# Designing a Nanobody Against a Rhodanese Domain-Containing Protein

Our target is a rhodanese domain-containing protein from Hoeflea, and we start from a nanobody.

Target sequence: MSQNHNQTSISPVDLANEPDRWIVIDVRKPTARLASGLAMPGAVWRHPFDAANWADAYRGMRVAVCCVHGHEVSQAVRGFMADTGIEAVIVEGGFEAWKAAGLPVTPVERADV

Starting nanobody, numbered straight along the chain: DVQLVESGGGLVQAGGSLRVSCAASGRTDSIYVDGWFRQAPGKEREFVAAIDASGRSTYYADSVKGRFTISRDSAKNTVYLQMNSLKPEDTAVYYCAAEVADSSSSSRRGSSQIYWGQGTQVTVSS

In silico complex, binder last:
């Protein structure tokens, strides 16, 4: 198994195969998350524009950050976390790629239990 | 914790306009997103529109873009859905939803809960 010390992303399949090694943070805008109605099981939602207030709770953890498509929002949140010393990667292709891979989803109203 | 009451539904002719309202009470300062959903007879509930707590971020289903506008009056704890150019296929019960988050940002698990209103009937006749 290769090890990537500069890893900035993880595929949905690789993330699903390592469920205990990552804290998954859903950073989709609340309007997009509500519109989808679905989330990754076990993912914690955090407001992407409020990372300065919540990111510190994840020090010492390995974090996978997921937005809708794995683009600007998750890149910005990951970058902020990395700049403050938190190990963070983007979920490649975001929540849409997770769904497209046929991986499990849960209704938003039960995602945080 | 949060109670939502919709109002303003009714019967309107195709091409007409209608505004529905969603008044929130309870822990309204903990709401970070509101939305409108609708359910027609024999169909699954579908997303219509959402607005964040600030009122600056909105999102619309493709079927209503350009015709519907979601807005917020924070002083009244009320969210509106202005529906213009109505079509018979817009006929449905319209539900308001609000998502409330745990106020503590120090929790690694976080939590949220969605509250629903009772619904208001909108009927568009041709």
């Amino acid at each position: 198994m290769s090890q990537n010390h500069n890893q900035t992303s993880i595929s949905p399949v690789d993330l699903a195969n390592e469920p205990d090694r990552w804290i998954v943070i859903d950073v989709r805008k609340p309007t997009a998350r509500l519109a989808s109605g679905l989330a990754m099981p076990g993912a914690v939602w955090r407001h992407p524009f409020d990372a300065a207030n919540w990111a510190d709770a994840y020090r010492g953890m390995r974090v996978a950050v997921c937005c809708v498509h794995g683009h600007e929002v998750s890149q910005a949140v990951r970058g902020f976390m990395a700049d403050t010393g938190i190990e963070a990667v983007i979920v490649e292709g975001g929540f849409e790629a997770w769904k497209a891979a046929g991986l499990p989803v849960t209704p938003v109203e039960r995602a945080d239990v | 914790d949060v109670q939502l009451v919709e109002s303003g539904g009714g019967l309107v002719q195709a091409g007409g306009s209608l505004r529905v309202s969603c008044a929130a009470s309870g822990r309204t300062d903990s709401i970070y997103v509101d939305g409108w959903f609708r359910q027609a007879p024999g169909k699954e509930r579908e997303f219509v529109a959402a607005i964040d707590a600030s009122g600056r971020s909105t999102y619309y289903a493709d079927s209503v873009k350009g015709r519907f506008t979601i807005s917020r009056d924070s002083a009244k704890n009320t969210v509106y859905l202005q529906m213009n150019s109505l079509k018979p296929e817009d006929t449905a019960v319209y539900y308001c939803a609000a998502e409330v988050a745990d106020s503590s940002s120090s929790s690694r698990r976080g939590s949220s809960q969605i509250y629903w209103g009772q619904g208001t009937q909108v009927t568009v006749s041709s």

Everything here, structures and binding effects alike, is computed; nothing has been measured.

## The CDR2 edge and its neighbours

Design 1 makes one change, S57->D in CDR2. It is predicted to bind better than the start, so it becomes the baseline. The old serine only grazes the target's K29 and T31, while D57 hydrogen-bonds to T31. A negative side chain plausibly suits this spot, with the positive K29 close by.

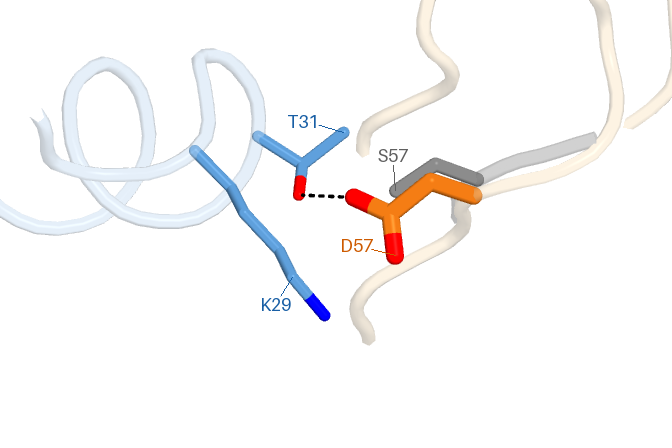
S57->D on the binder, with the old side chain gray, the new one orange and the target's K29 and T31 blue. These views use one predicted model apiece and draw its polar contacts as dashes; the text counts only contacts that most of the models share.

Design 2 pairs D52->V in CDR2 with Q113->P in CDR3. By the model it is far less likely to bind, and the baseline stays. D52 lightly touches the target's T31, and Q113 has no steady contact. The model finds no placement it trusts for the new pair, so there are no new contacts to read. Proline restricts the backbone, which may disturb CDR3, but D52->V could matter just as much.

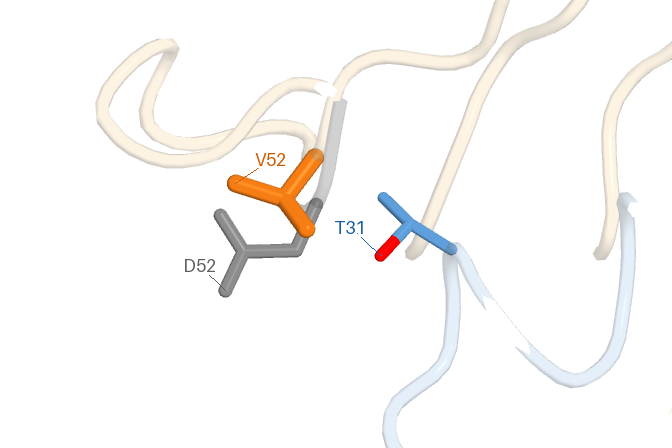
D52->V on the binder, beside the target's T31.

Design 3 takes D57->S, back to the original residue, together with S105->E in CDR3. It is predicted to bind worse, so D57 remains in the baseline. S57 loses the hydrogen bond to the target's T31. E105 now rests against the target's N53, where S105 made only light contacts. The lost polar contact at 57 is a likely reason, though E105 may contribute.

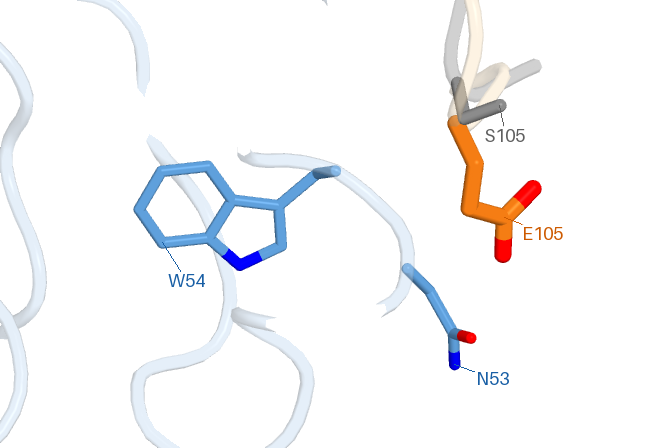
S105->E on the binder, near the target's N53 and W54.

Design 4 combines D34->W in CDR1 with D57->R. It is expected to reduce affinity by a large margin and is not kept. W34 touches the target's L34 as lightly as D34 did. R57 gives up the hydrogen bond to T31 and leans on the target's F49, with its positive charge near K29. Repulsion between those like charges probably hurts, even though the binder's A101 gains packing on the target's W45.

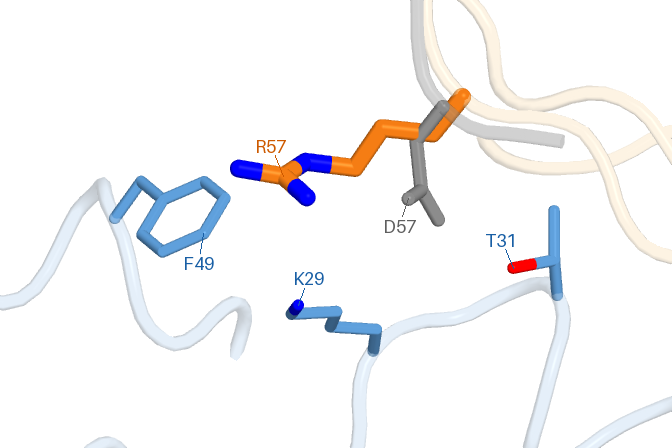
D57->R on the binder, with the target's K29, T31 and F49.

## CDR1, with CDR2 and CDR3 alongside

Design 5 changes V33->H in CDR1 and I51->L in CDR2. It is predicted to bind far worse, and we return to the baseline. There, V33 sits against the target's P30, T31 and L34, while I51 just reaches T31. The model offers no trustworthy pose for the pair. Histidine is larger than valine, which may be awkward in such a close spot, but I51->L is not ruled out.

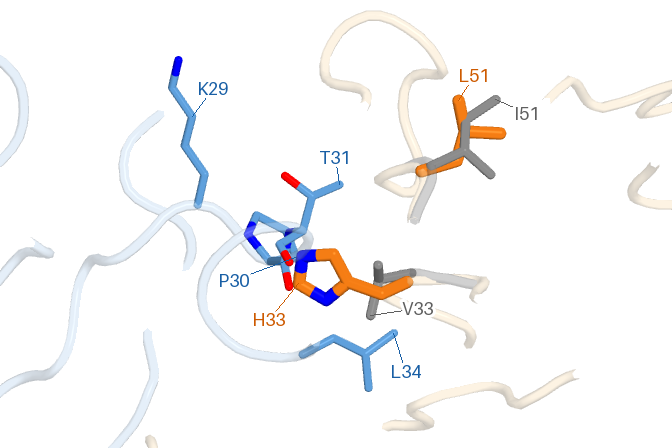
V33->H and I51->L, laid onto the earlier design's pose, near the target's K29, P30, T31 and L34.

Design 6 brings Y32->E in CDR1 and S112->T in CDR3. By the model it is more likely to bind, and both changes enter the baseline. Y32 packs against the target's P30 and W45 and hydrogen-bonds to R33; E32 keeps only W45. T112, like S112, makes just light contacts, now with R33 and V108. The binder's A101 gains W45. These contacts don't really explain the gain. A negative charge in the neighbourhood of the positive R33 may help.

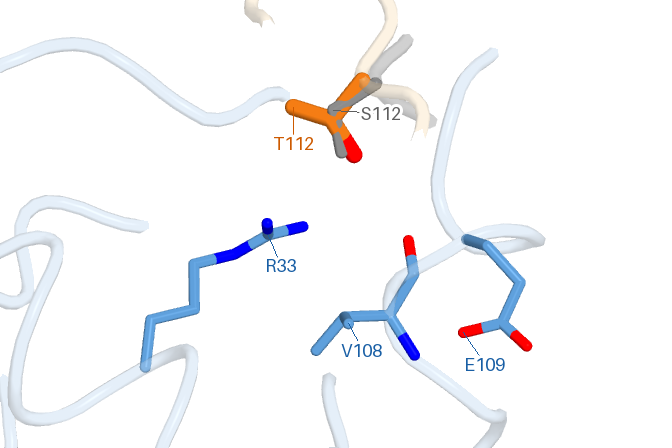
S112->T on the binder, with the target's R33, V108 and E109.

Design 7 puts in two prolines, V33->P in CDR1 and S103->P in CDR3. It is expected to reduce affinity greatly, so neither is adopted. V33 packs on the target's P30, T31 and L34, and S103 brushes R46. With the prolines, the model cannot settle on a reliable pose. Their stiffer backbone may keep one or both loops from taking the shape they need.

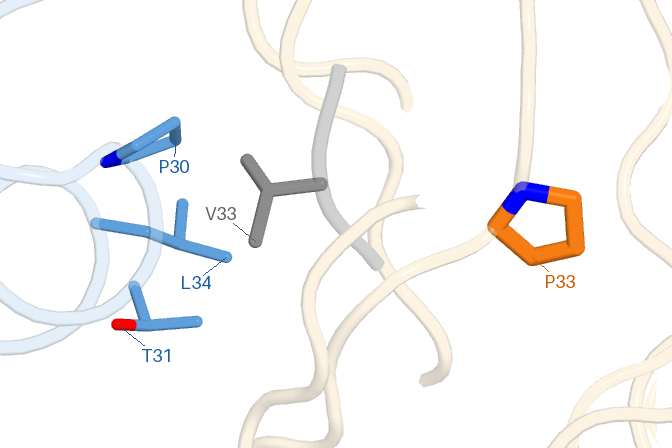
V33->P, laid onto the earlier design's pose, with the target's P30, T31 and L34.

## The middle of CDR3

Design 8 changes D102->L and R108->P, both in CDR3. It is predicted to bind better and becomes the baseline. R108's side chain hydrogen-bonds to the backbone of the target's A57 and R59 and packs on A57, Y58 and M61. P108 drops those side-chain hydrogen bonds but keeps packing on Y58 and M61, and its backbone still hydrogen-bonds to Y58. L102, like D102, has no steady contact. Elsewhere, I114 gains packing on the target's V108 and a backbone hydrogen bond with A111. Proline's rigidity may help hold the loop, though the two changes are not separated.

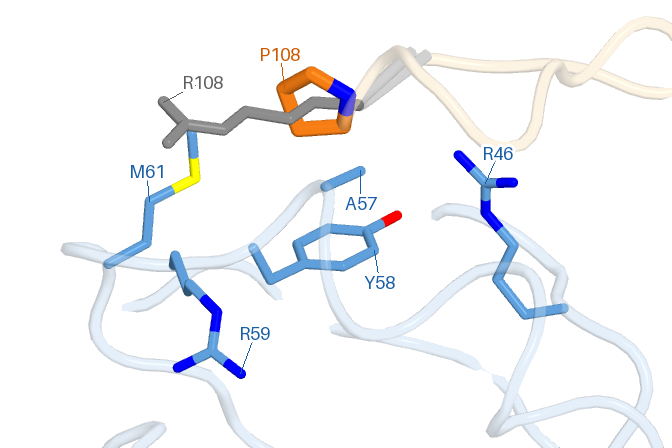
R108->P on the binder, with the target's R46, A57, Y58, R59 and M61.

Design 9 tries D34->P in CDR1 with T112->D in CDR3. The model makes it far less likely to bind, and the baseline stands. In that baseline, T112 hydrogen-bonds to the target's R33 and packs on W45, while D34 only skims L34. No dependable pose emerges for the new pair. Aspartate's charge is opposite to R33's, so charge at that contact does not explain the drop; a stiffened CDR1 is one possibility.

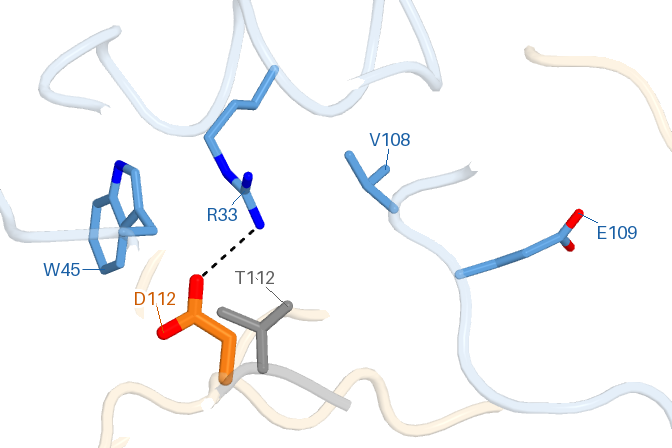
T112->D on the binder, near the target's R33, W45, V108 and E109.

Design 10 makes two CDR3 changes, P108->Y and G110->E. It is predicted to bind far worse and is set aside. Y108 keeps the backbone hydrogen bond to the target's Y58 but loses the packing on Y58 and M61. E110 packs on W45, where G110 only touched V44. Meanwhile E32 and A101 lose W45, and S104 loses its backbone hydrogen bond to R46. The bulkier E110 may be crowding its neighbours off W45.

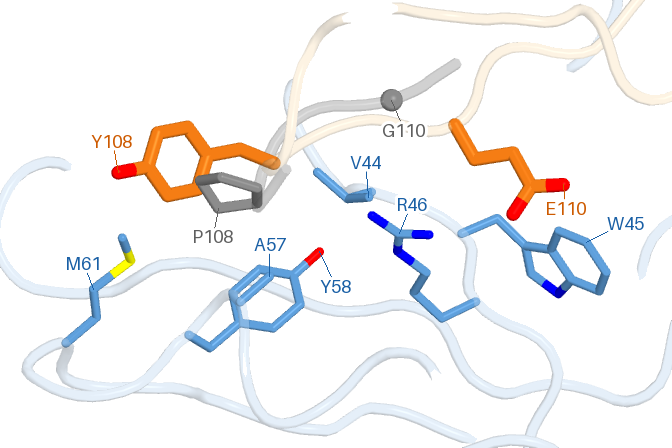
P108->Y and G110->E on the binder, with the target's V44, W45, R46, A57, Y58 and M61.

## The end of CDR3, with CDR1 and CDR2

Design 11 carries four changes: D34->E in CDR1, and E99->D, T112->A and I114->S in CDR3. It is expected to reduce affinity strongly, and none is kept. E34 still just touches the target's L34. D99 swaps E99's salt bridge with R33 for one with R110, and A112 loses both the hydrogen bond to R33 and the packing on W45. S114 trades V108 for R110, keeping its backbone hydrogen bond with A111. W116 gains R110, and E32 loses W45. R33 is left with fewer polar partners, a plausible reason, but four changes cannot be untangled.

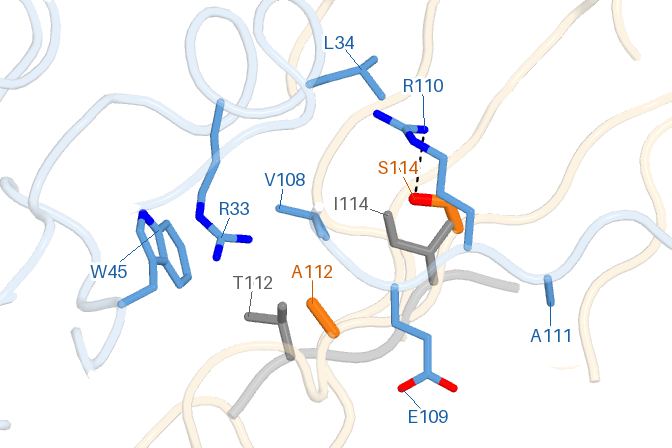
I114->S and T112->A on the binder, with the target's R33, L34, W45, V108, E109, R110 and A111.

Design 12 joins V33->L in CDR1 to I114->H in CDR3. It is predicted to bind far worse, so the baseline holds. There, V33 lies against the target's P30, T31 and L34, and I114 packs on V108 while its backbone hydrogen-bonds with A111. The model gives no pose worth reading for the variant. Histidine is more polar than isoleucine, a possible mismatch for V108, though the larger L33 may matter too.

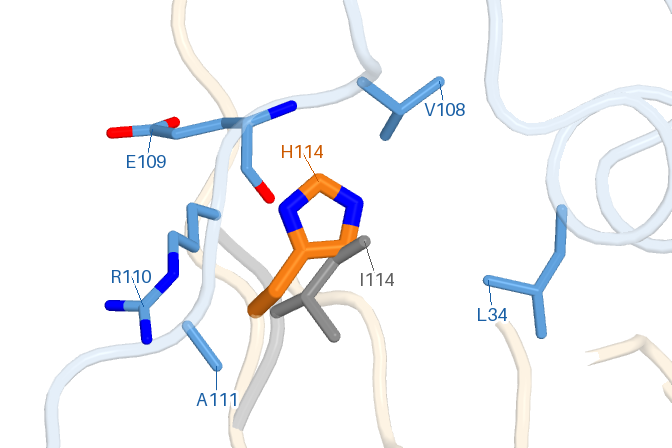
I114->H, laid onto the earlier design's pose, with the target's L34, V108, E109, R110 and A111.

Design 13 has D52->Y in CDR2 and T112->M in CDR3. By the model it is much less likely to bind, and it goes no further. D52 makes light contact with the target's P30 and T31; T112 hydrogen-bonds to R33 and packs on W45. Again, the predicted pose is too uncertain to interpret. Methionine lacks threonine's hydroxyl, so a lost polar contact with R33 may be part of it, as may the bulky Y52.

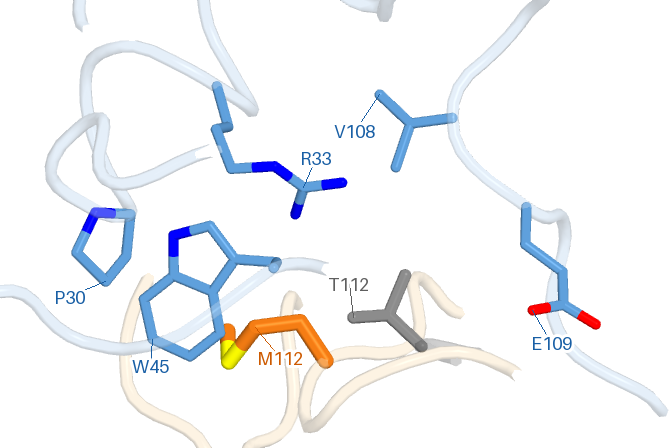
T112->M on the binder, with the target's P30, R33, W45, V108 and E109.

Design 14 changes V33->W, I51->H, S105->K and I114->R. It is expected to reduce affinity by a wide margin, and the baseline is unchanged. There are new attractions: K105 forms a salt bridge with the target's D50 and packs on N53 and W54, R114 pairs with E109, and D52 packs on P30. H51 still only touches T31. But W33 loses T31, R114 loses V108 and the backbone hydrogen bond with A111, and F37, F47 and A50 lose L34, A35 and T31. The large W33 may be pushing that side of the binder away.

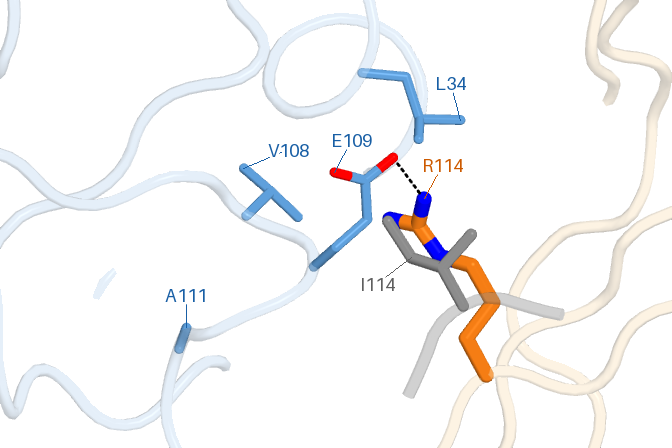
I114->R on the binder, with the target's L34, V108, E109 and A111.

## All three CDRs

Design 15 makes four changes: D29->S and V33->A in CDR1, A53->S in CDR2, and S111->R in CDR3. It is predicted to bind better, and all four join the baseline. A33 keeps the target's P30 and L34 but gives up T31. R111 forms a salt bridge with E109, which S111 only touched. Positions 29 and 53 have no steady contact before or after. E99 adds packing on R33, Q113 hydrogen-bonds to E109 and I114 reaches L34, while A101 loses W45. The opposite charges of R111 and E109 are a likely help, but not an isolated one.

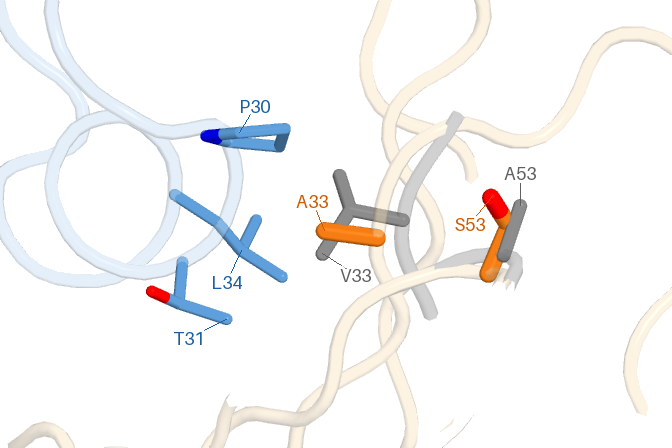
V33->A and A53->S on the binder, near the target's P30, T31 and L34.

Design 16 alters S103->V and Y115->I in CDR3. It is predicted to bind far worse and is dropped. V103 loses S103's light touches on the target's W45 and R46, while I115 still packs on A111, as Y115 does. A33 trades L34 for T31, and Q113 loses its hydrogen bond to E109. That lost polar contact may count, but these shifts look small beside so large a drop.

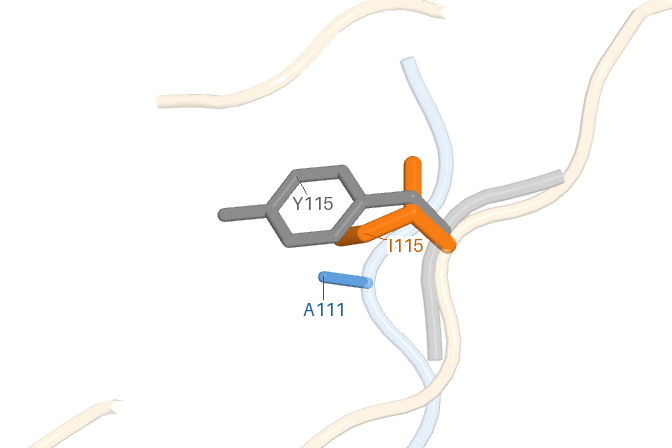
Y115->I on the binder, with the target's A111.

Design 17 combines Y59->D in CDR2 with P108->Y in CDR3. It is less likely to bind, by the model, so Y59 and P108 stay. Y108 keeps its backbone hydrogen bond to the target's Y58 and its packing on Y58 and M61, and adds A57. D59, however, only brushes T31 and A35, where Y59 packs on A35. Replacing an aromatic ring with a small charged group probably costs nonpolar contact there.

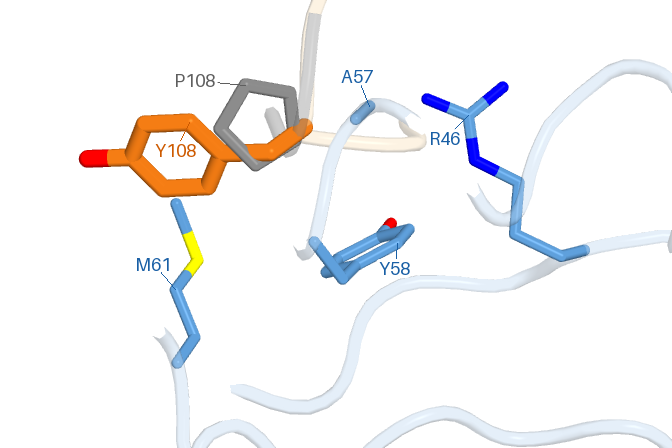
P108->Y on the binder, with the target's R46, A57, Y58 and M61.

Design 18 makes the single change S107->T in CDR3. It is predicted to bind worse, and S107 is retained. The backbone hydrogen bond to the target's R46 survives, D57 gains a salt bridge with K29, and S105 packs on W54. The contacts therefore don't explain the result; threonine's extra bulk may fit poorly.

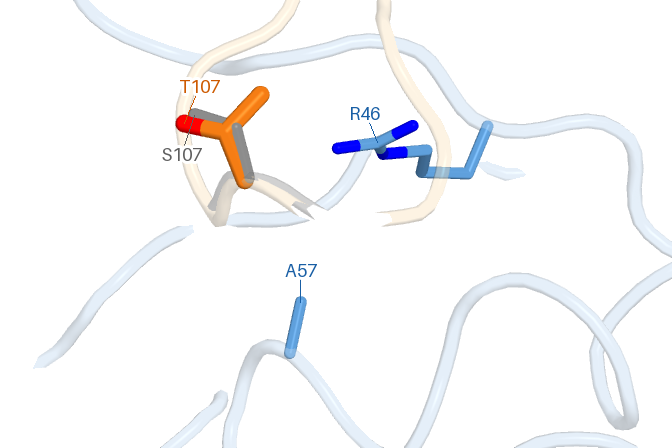
S107->T on the binder, with the target's R46 and A57.

## The whole complex

The best design overall is design 15, predicted to bind far better than the start.

Final nanobody: DVQLVESGGGLVQAGGSLRVSCAASGRTSSIEADGWFRQAPGKEREFVAAIDSSGRDTYYADSVKGRFTISRDSAKNTVYLQMNSLKPEDTAVYYCAAEVALSSSSSPRGRTQIYWGQGTQVTVSS

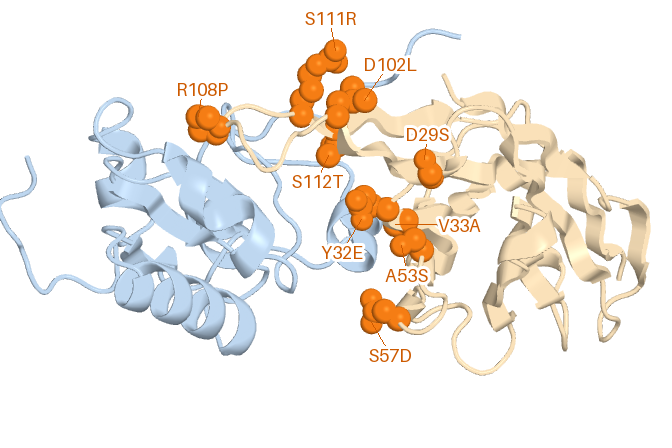
The whole final complex, target pale blue and binder pale orange, with the side chains that differ from the start as orange spheres.

## What this target wants from a binder

Beside the target's P30 and L34, the predictions favor a small nonpolar residue at 33. Alanine is in the best design, while H, P, L and W all appear in designs predicted to be far worse, always with other changes. Nearby, Y59 offers an aromatic ring to A35, and D57 supplies the negative charge that suits the K29 and T31 edge. Of these, only D57's advantage over serine is shown by a single change.

Around R33, the model favors E99 for its salt bridge and T112 for a small side chain that can hydrogen-bond. At the target's far end, I114 gives nonpolar packing on V108, and R111 offers E109 an opposite charge. Replacements at 99, 112 and 114 fare badly, but only in combinations.

In the middle of CDR3, P108 does better than arginine or tyrosine in the pairs tried, and S107 does better than threonine on its own. What to avoid, on these predictions, is a positive charge near K29, bulk at 33, and proline placed casually: it appears in poor designs at 33, 34, 103 and 113. Nor do extra contacts guarantee a better prediction, as K105, R114 and T107 remind us.